# Side-chain preferences of a nanobody against osmotically inducible protein C

An arginine projects from a helix of bacterial osmotically inducible protein C, beside a strand whose backbone is open to hydrogen bonding. Together, helix and strand form the target site for the nanobody variants ranked here. All structures and binding effects described are computed predictions, and none has been measured.

Target sequence: MRITATVRQESTRRDVAVETDGRRTDLALPAVNGGELLASALATCFVNDLFREAPAHDVTVDAVRVTVEAQFGGRGEPARALSYSVHVESGDDPVRVAALVRATDAVAEVHNTLRPALPVTLTDVRIGSA

Starting nanobody: QVQLVESGGGLVQPGGSLRLSCAASGRGFRDYVINWVRQPPGKGLEWVSGIEGKKGFRTYADSVEGRFTIIRDNDKKMVYLQMTSLKTEDTAVYYCARTTPEDPELKYEGQGTQVTVSS

Here is the predicted structure of the unmutated complex.
């Protein structure tokens, strides 16, 4: 899978396009910064991967919310750490749901892409009934 | 094979705090996820929280999030459940139980410890 992202800024107008294996999508991205997009990418990756991994754990995910916190330094400084929390609603056994969340953290591609450079830590998991 | 023994239960008022202890003996403690489960009066078992031995991942039931904290000390072979802002619905017998990442079936052997939250 090959992804290309292009951002063109002209005055206050921003055009954003992504292309995945030749399929183009125009994104409506309001004026957010790169750190906000990075945190959003982690949250999105985890949500998608949770649904991908759920069948192997015999879990139906009724709802999921992922919150990512990123701590950036001053001008020109990288993020110091990334942490995230997960709230899953499911009617299935909460021990099985917890195992799914742990397994998903291990295989999350965006998380594993960043981990060689900085900590990406799952700090908090909540499991409720739908 | 690990054995788990619960302690620290008692009578507290609503809004109070209590710390439960789970003492492990035997071998392989670090390989297990240690869970707290509870049985309210006249009800079935309800999972409360879990903590992994290696990466230390902590999980909580929605009903206790923000009020309970699970803590693990691998050197002492102890797991704790620090409970705060206790409510009458937290009244139950609390058990600690083991699972592995590969097998999420709860295994528990202790008699539990009674927590009663009452005015």
């Amino acid at each position: 899978m090959r992804i290309t992202a292009t951002v063109r800024q002209e005055s206050t107008r921003r055009d954003v396009a992504v292309e995945t294996d030749g399929r183009r999508t125009d994104l409506a991205l309001p004026a957010v910064n790169g750190g906000e997009l990075l945190a959003s990418a982690l949250a999105t990756c985890f949500v998608n991967d949770l649904f991908r991994e759920a069948p192997a754990h015999d879990v139906t995910v009724d709802a999921v919310r992922v919150t990512v916190e990123a701590q950036f330094g001053g001008r020109g400084e990288p993020a110091r750490a990334l942490s995230y929390s997960v709230h899953v609603e499911s009617g299935d056994d909460p021990v099985r749901v917890a195992a799914l969340v742990r397994a998903t953290d291990a295989v999350a591609e965006v998380h594993n892409t960043l981990r060689p450079a900085l900590p990406v830590t799952l700090t908090d998991v909540r499991i409720g009934s739908a | 094979q690990v054995q788990l023994v619960e302690s620290g239960g008692g009578l507290v008022q609503p809004g109070g705090s209590l710390r439960l202890s789970c003492a492990a003996s035997g071998r392989g403690f670090r390989d297990y996820v240690i869970n707290w489960v509870r049985q309210p009066p006249g009800k079935g078992l309800e999972w409360v929280s879990g903590i992994e031995g290696k990466k230390g991942f902590r999980t909580y039931a929605d009903s206790v999030e923000g009020r309970f904290t699970i803590i693990r000390d691998n050197d002492k072979k102890m797991v704790y459940l620090q409970m705060t802002s206790l409510k009458t619905e937290d009244t139950a017998v609390y058990y600690c139980a083991r699972t592995t990442p590969e097998d999420p079936e709860l295994k528990y052997e202790g008699q539990g410890t009674q927590v009663t939250v009452s005015s």

Numbering runs sequentially along each chain and follows no antibody scheme. Initially, binder V33, E52 and F57 surround that arginine, target R102, while binder Y60 and D62 pair with the strand. Each trial alters the incumbent, the best binder design so far.

## 1. Position 57

Following F to V at position 57, the target is predicted to be bound far better. Phenylalanine touches target R102, D105 and L122, whereas valine touches only L122, and binder T99 loses contact with target V95. Since fewer contacts accompany a gain, the ring probably crowds this site. The substitution is carried forward.

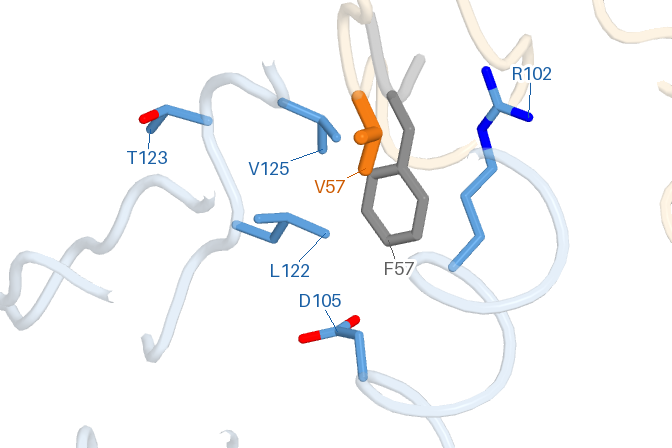
F to V at position 57, with the old side chain gray, the new one orange, and target residues including R102, D105 and L122 blue. Only one of the repeated predictions is pictured each time, with dashes for its possible hydrogen bonds; the discussion ignores those that don't recur across predictions.

## 2. Position 104

With P to L at position 104, predicted affinity comes out ahead of the incumbent's. Leucine keeps proline's contacts with target V95 and R96 and also reaches A99, plausibly covering more of the helix's nonpolar surface. Although binder D62 stops resting against target R126, the variant becomes the incumbent.

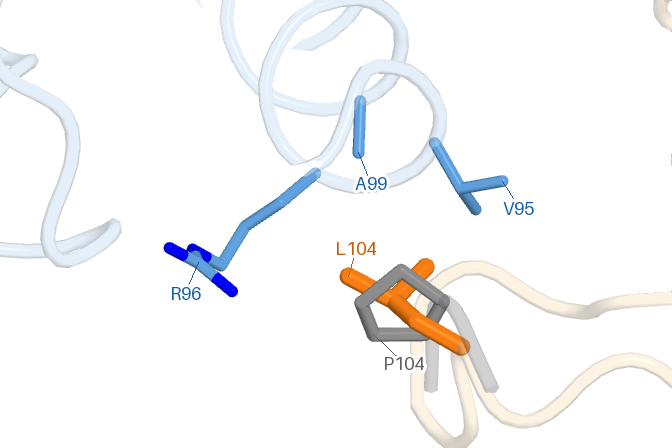
P to L at position 104, beside target V95, R96 and A99.

## 3. Position 57

V to F at position 57 renders the binder less potent in the prediction. Valine now touches target R102 and L122; phenylalanine adds D105, but binder R58 loses its backbone hydrogen bond to target T123. Bulk here appears to disturb the neighboring strand pairing, and valine stays.

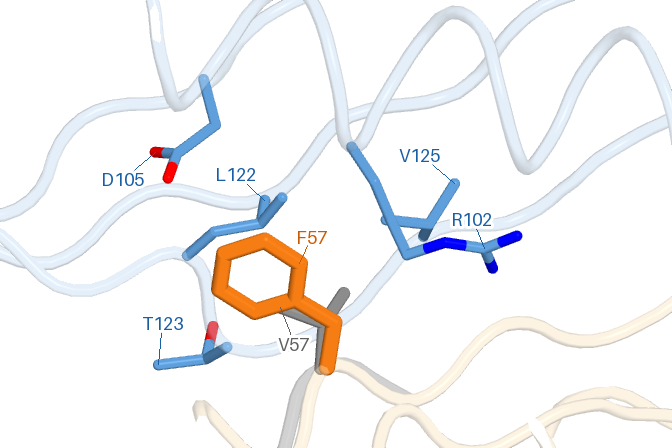
V to F at position 57, near target R102, D105 and L122.

## 4. Positions 58 and 99

After R to G at position 58 and T to A at position 99, modelled binding deteriorates sharply. In the incumbent, R58 bonds to the backbone of target T123 and V125 and forms a salt bridge with D124, while binder T99 grazes target V95. The variant cannot be placed reliably, so its contacts offer no explanation. Neither substitution is kept.

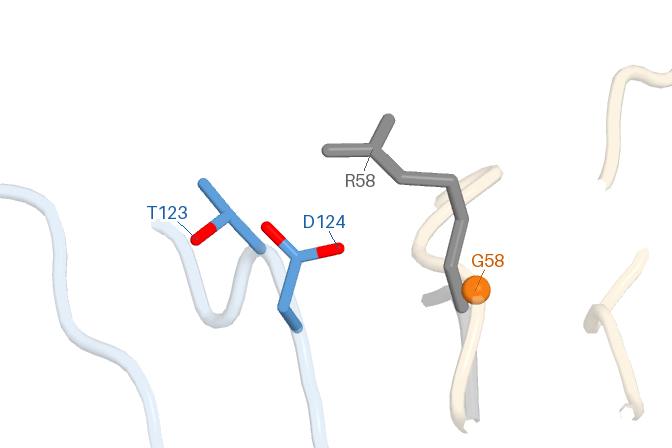
R to G at position 58, superimposed on the earlier design's pose, with target T123 and D124.

## 5. Position 59

For T to W at position 59, the computed verdict is strongly detrimental. Tryptophan retains threonine's contacts with target A98 and V125 and adds V101 and R102. Binder E52 gains a salt bridge to R102, but binder D62 approaches the like-charged target E89. The large ring may force the partners into a poorer alignment. Threonine remains.

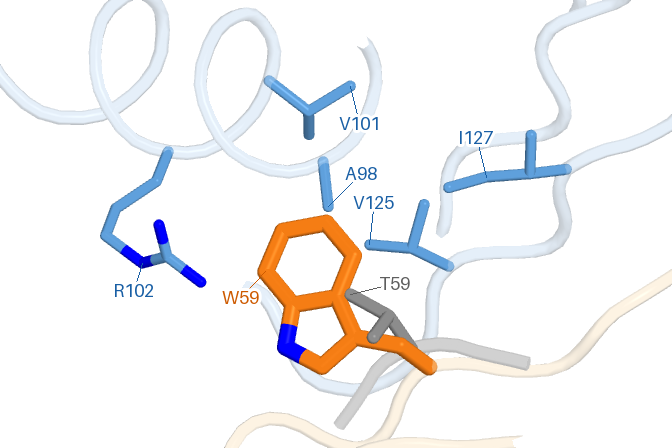
T to W at position 59, among target A98, V101, R102 and V125.

## 6. Positions 33 and 52

Following V to I at position 33 and E to D at position 52, the target is expected to be bound better. Isoleucine lies against target R102, as valine does. Aspartate replaces glutamate's simple contact with a salt bridge to R102, and the backbone of binder V57 gains a hydrogen bond to the same arginine. The shorter acid may position its charge better, although neither substitution is tested alone. Both enter the incumbent.

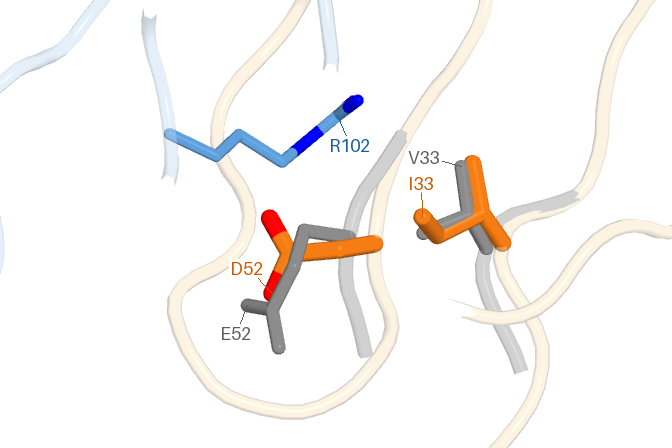
V to I at position 33 and E to D at position 52, around target R102.

## 7. Positions 52 and 57

With D to E at position 52 and V to W at position 57, predicted affinity falls far behind. The incumbent holds target R102 through the D52 side chain and V57 backbone, with V57 also touching target L122. No dependable arrangement emerges for the variant, which is dropped. Crowding would fit the phenylalanine results, but the longer acid may contribute.

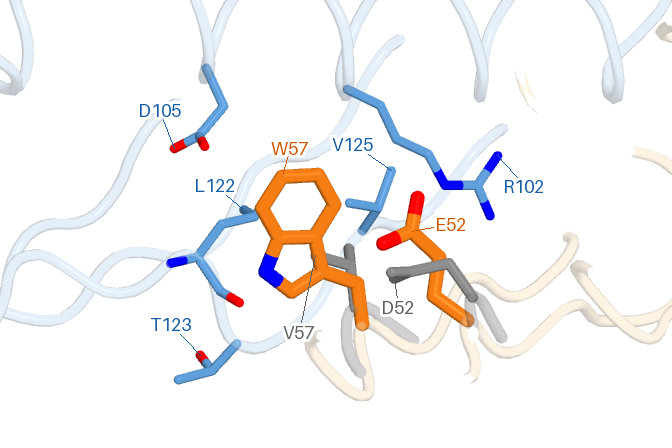
D to E at position 52 and V to W at position 57, near target R102, D105 and L122.

## 8. Positions 99 and 106

T to I at position 99 together with L to F at position 106 leaves the binder far less potent, as modelled. Both original residues meet target V95, the threonine only faintly. Space there may be limited, but the variant's placement is too uncertain to show a cause. The incumbent stands.

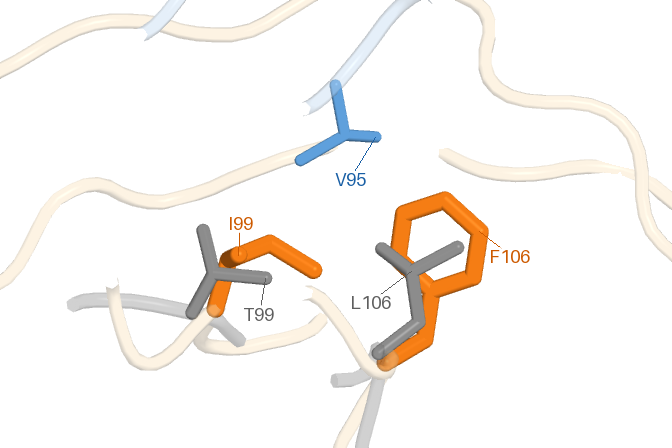
T to I at position 99 and L to F at position 106, beside target V95.

## 9. Position 58

After R to G at position 58 alone, predicted binding deteriorates greatly. Glycine keeps the backbone bond to target V125 but loses that to T123 and the salt bridge to D124. Binder D52 and V57 also lose their polar links to target R102, suggesting that arginine steadies the surrounding interface. This rejected substitution could by itself account for the loss in trial 4.

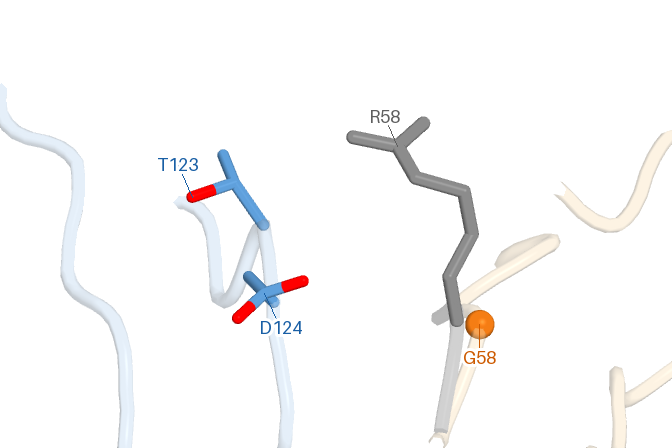
R to G at position 58, opposite target T123 and D124.

## 10. Positions 57 and 58

V to M at position 57 with R to I at position 58 is computed to be highly detrimental. Methionine spreads beyond target L122 to A98, R102 and V125, but lacks valine's backbone bond to R102. Isoleucine keeps only the target V125 bond of arginine's interactions. Binder K55 also loses its salt bridge to target D105, and binder T59 its contact with target A98. The two effects cannot be separated, and both substitutions are discarded.

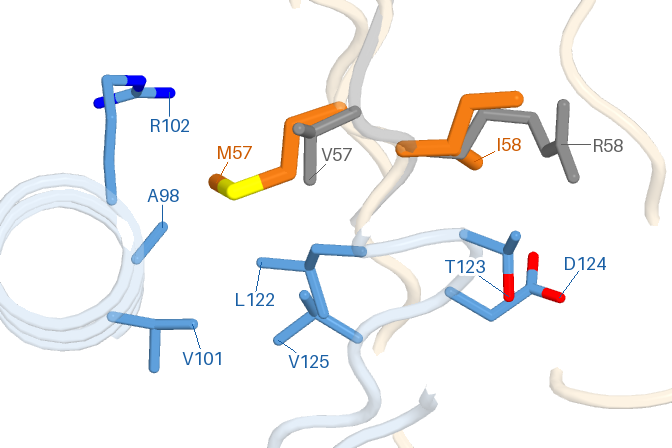
V to M at position 57 and R to I at position 58, with target R102, L122, D124 and V125.

## 11. Position 59

Following T to V at position 59, the target is predicted to be bound about as well as by the incumbent. Valine, similar in shape, preserves the contacts with target A98 and V125 and adds I127. Size therefore seems to matter more than the hydroxyl. The incumbent keeps threonine.

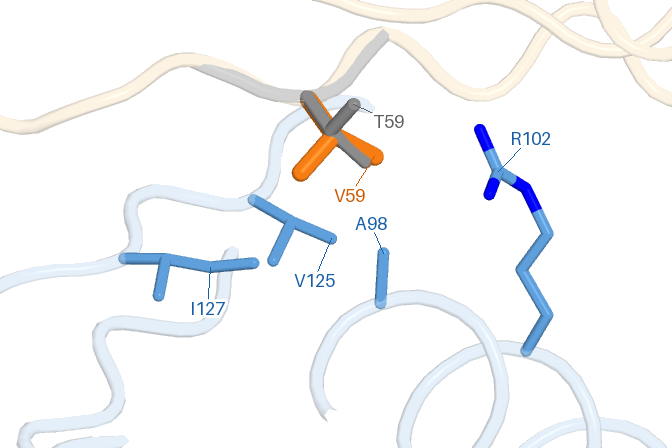
T to V at position 59, among target A98, V125 and I127.

## 12. Position 99

With T to R at position 99, computed affinity trails the incumbent's. Arginine meets target V95 more fully than threonine does, but brings a positive charge near target R102, and binder L104 loses contact with target A99. Repulsion plausibly outweighs the added packing, and threonine is retained.

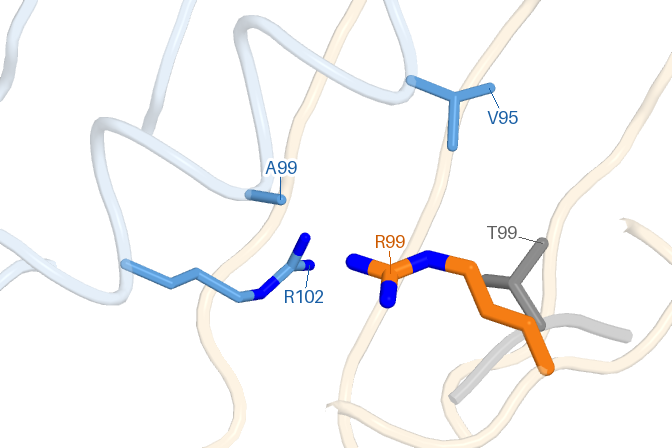
T to R at position 99, near target V95, A99 and R102.

## 13. Position 57

V to E at position 57 is expected to make the binder much less potent. Glutamate still touches target L122 and trades the backbone bond to R102 for a salt bridge, but lies near the acidic target D105. Binder T59 gains a hydrogen bond to R102, while binder D52 loses its bridge. The new acid apparently displaces an existing partner and adds repulsion. It is not kept.

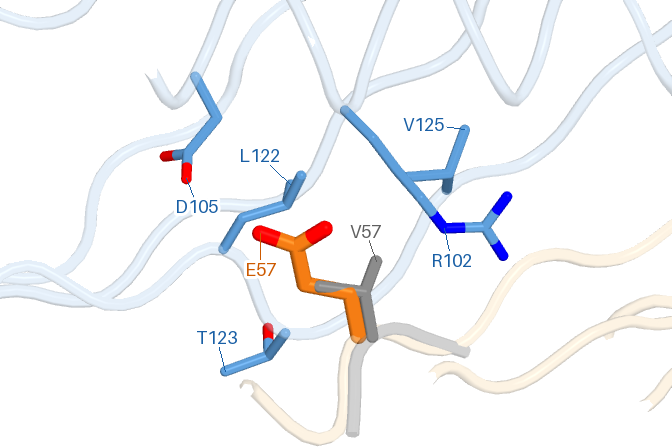
V to E at position 57, with target R102, D105 and L122.

## 14. Positions 52 and 104

After D to E at position 52 and L to P at position 104, modelled binding weakens severely. Glutamate touches target R102 without aspartate's salt bridge, and binder V57 loses its backbone bond there. Proline only skims target V95, R96 and A99, which leucine covers. Both reversions probably contribute, and neither is adopted.

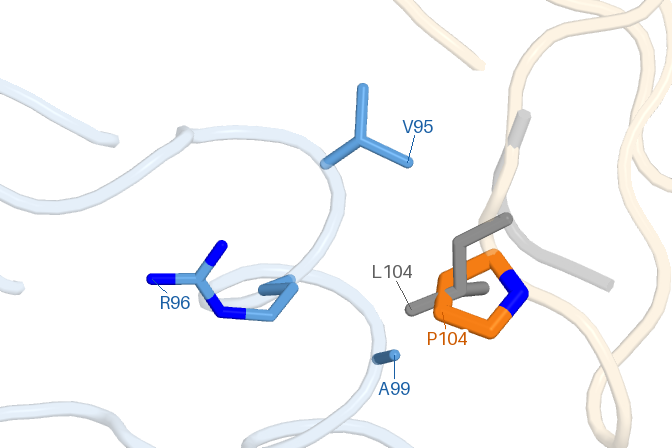
L to P at position 104, beside target V95, R96 and A99.

## 15. Position 58

For R to L at position 58, the predicted verdict is detrimental. Leucine preserves the backbone bonds to target T123 and V125 but cannot pair with the charge of D124, and binder D52 and V57 lose their bonds to target R102. Intact strand pairing may explain why the cost is smaller than with glycine. Arginine stays.

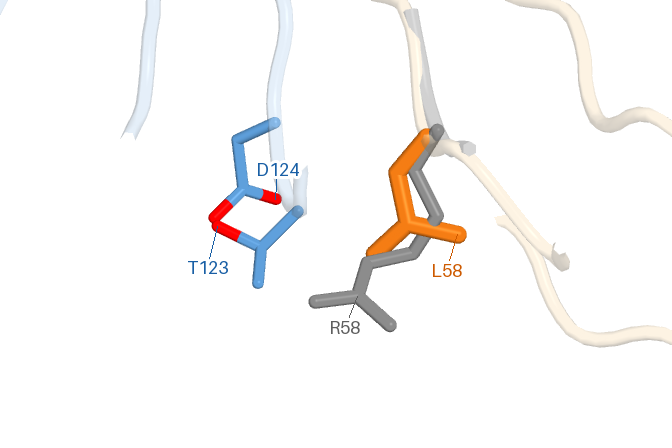
R to L at position 58, opposite target T123 and D124.

## 16. Position 58

Following R to N at position 58, the target is predicted to be bound far worse. Like glycine, asparagine keeps the target V125 bond but loses the links to T123 and D124, and the bonds from binder D52 and V57 to target R102 disappear. Polarity alone seems no replacement for arginine's reach and charge. The incumbent is unchanged.

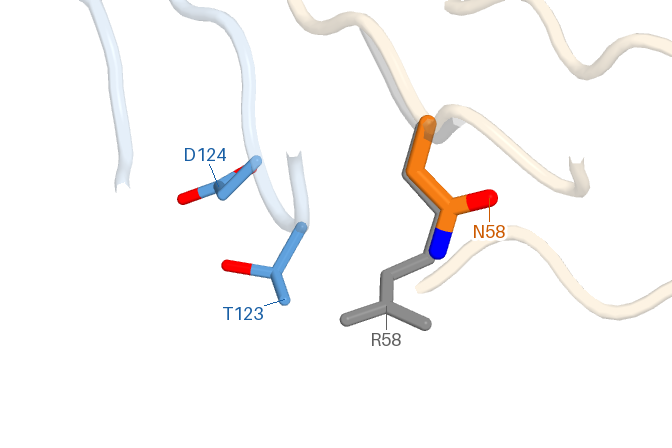
R to N at position 58, with target T123 and D124.

## 17. Position 33

With I to E at position 33, predicted affinity comes out behind. Glutamate maintains isoleucine's contact with target R102 and adds a salt bridge, but binder D52 is reduced to simple contact and binder V57 loses its backbone bond. As in trial 13, a second acid seems to compete with the first. Isoleucine is retained.

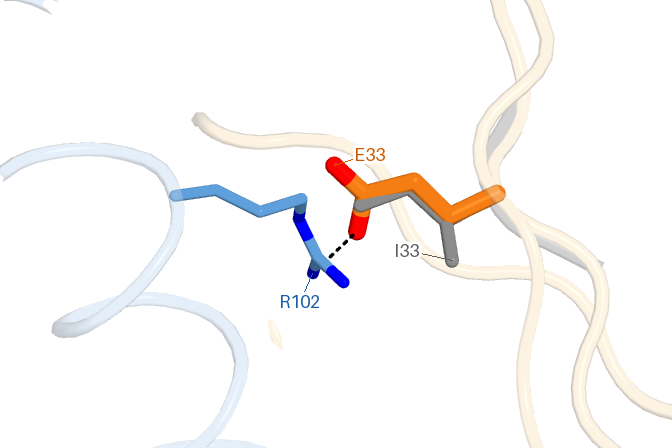
I to E at position 33, beside target R102.

## The final design and the target's preferences

The best design overall comes from trial 6 and is predicted to bind far better than the start, with a confidently modelled interface. It carries V to I at position 33, E to D at position 52, F to V at position 57 and P to L at position 104.

Final nanobody: QVQLVESGGGLVQPGGSLRLSCAASGRGFRDYIINWVRQPPGKGLEWVSGIDGKKGVRTYADSVEGRFTIIRDNDKKMVYLQMTSLKTEDTAVYYCARTTPEDLELKYEGQGTQVTVSS

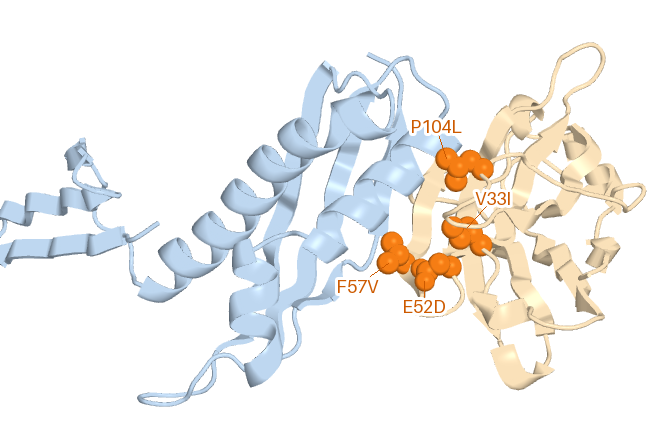
The final complex, with the target pale blue, the binder pale orange and side chains that differ from the start as orange spheres.

Around target R102, the predictions favor nonpolar I33, the short acid D52 and compact V57 on the binder, although the benefits of the first two are not separated. Along the target strand, they favor binder R58, which combines backbone pairing with a salt bridge to target D124, followed by a small threonine or valine at position 59. Against target V95, R96 and A99, leucine is preferred to proline at binder position 104.

Other modelled contacts are never varied in isolation. Binder Y60 and D62 extend the strand pairing, W47 and L106 cover target V95, binder K55 pairs with target D105, and binder D62 and E65 pair with target R126.

The predictions disfavor aromatic bulk at binder positions 57 and 59, loss of arginine at 58, extra acids at 33 or 57, and positive charge at 99. Added contacts appear to help only when they leave the strand pairing and the arrangement around target R102 intact.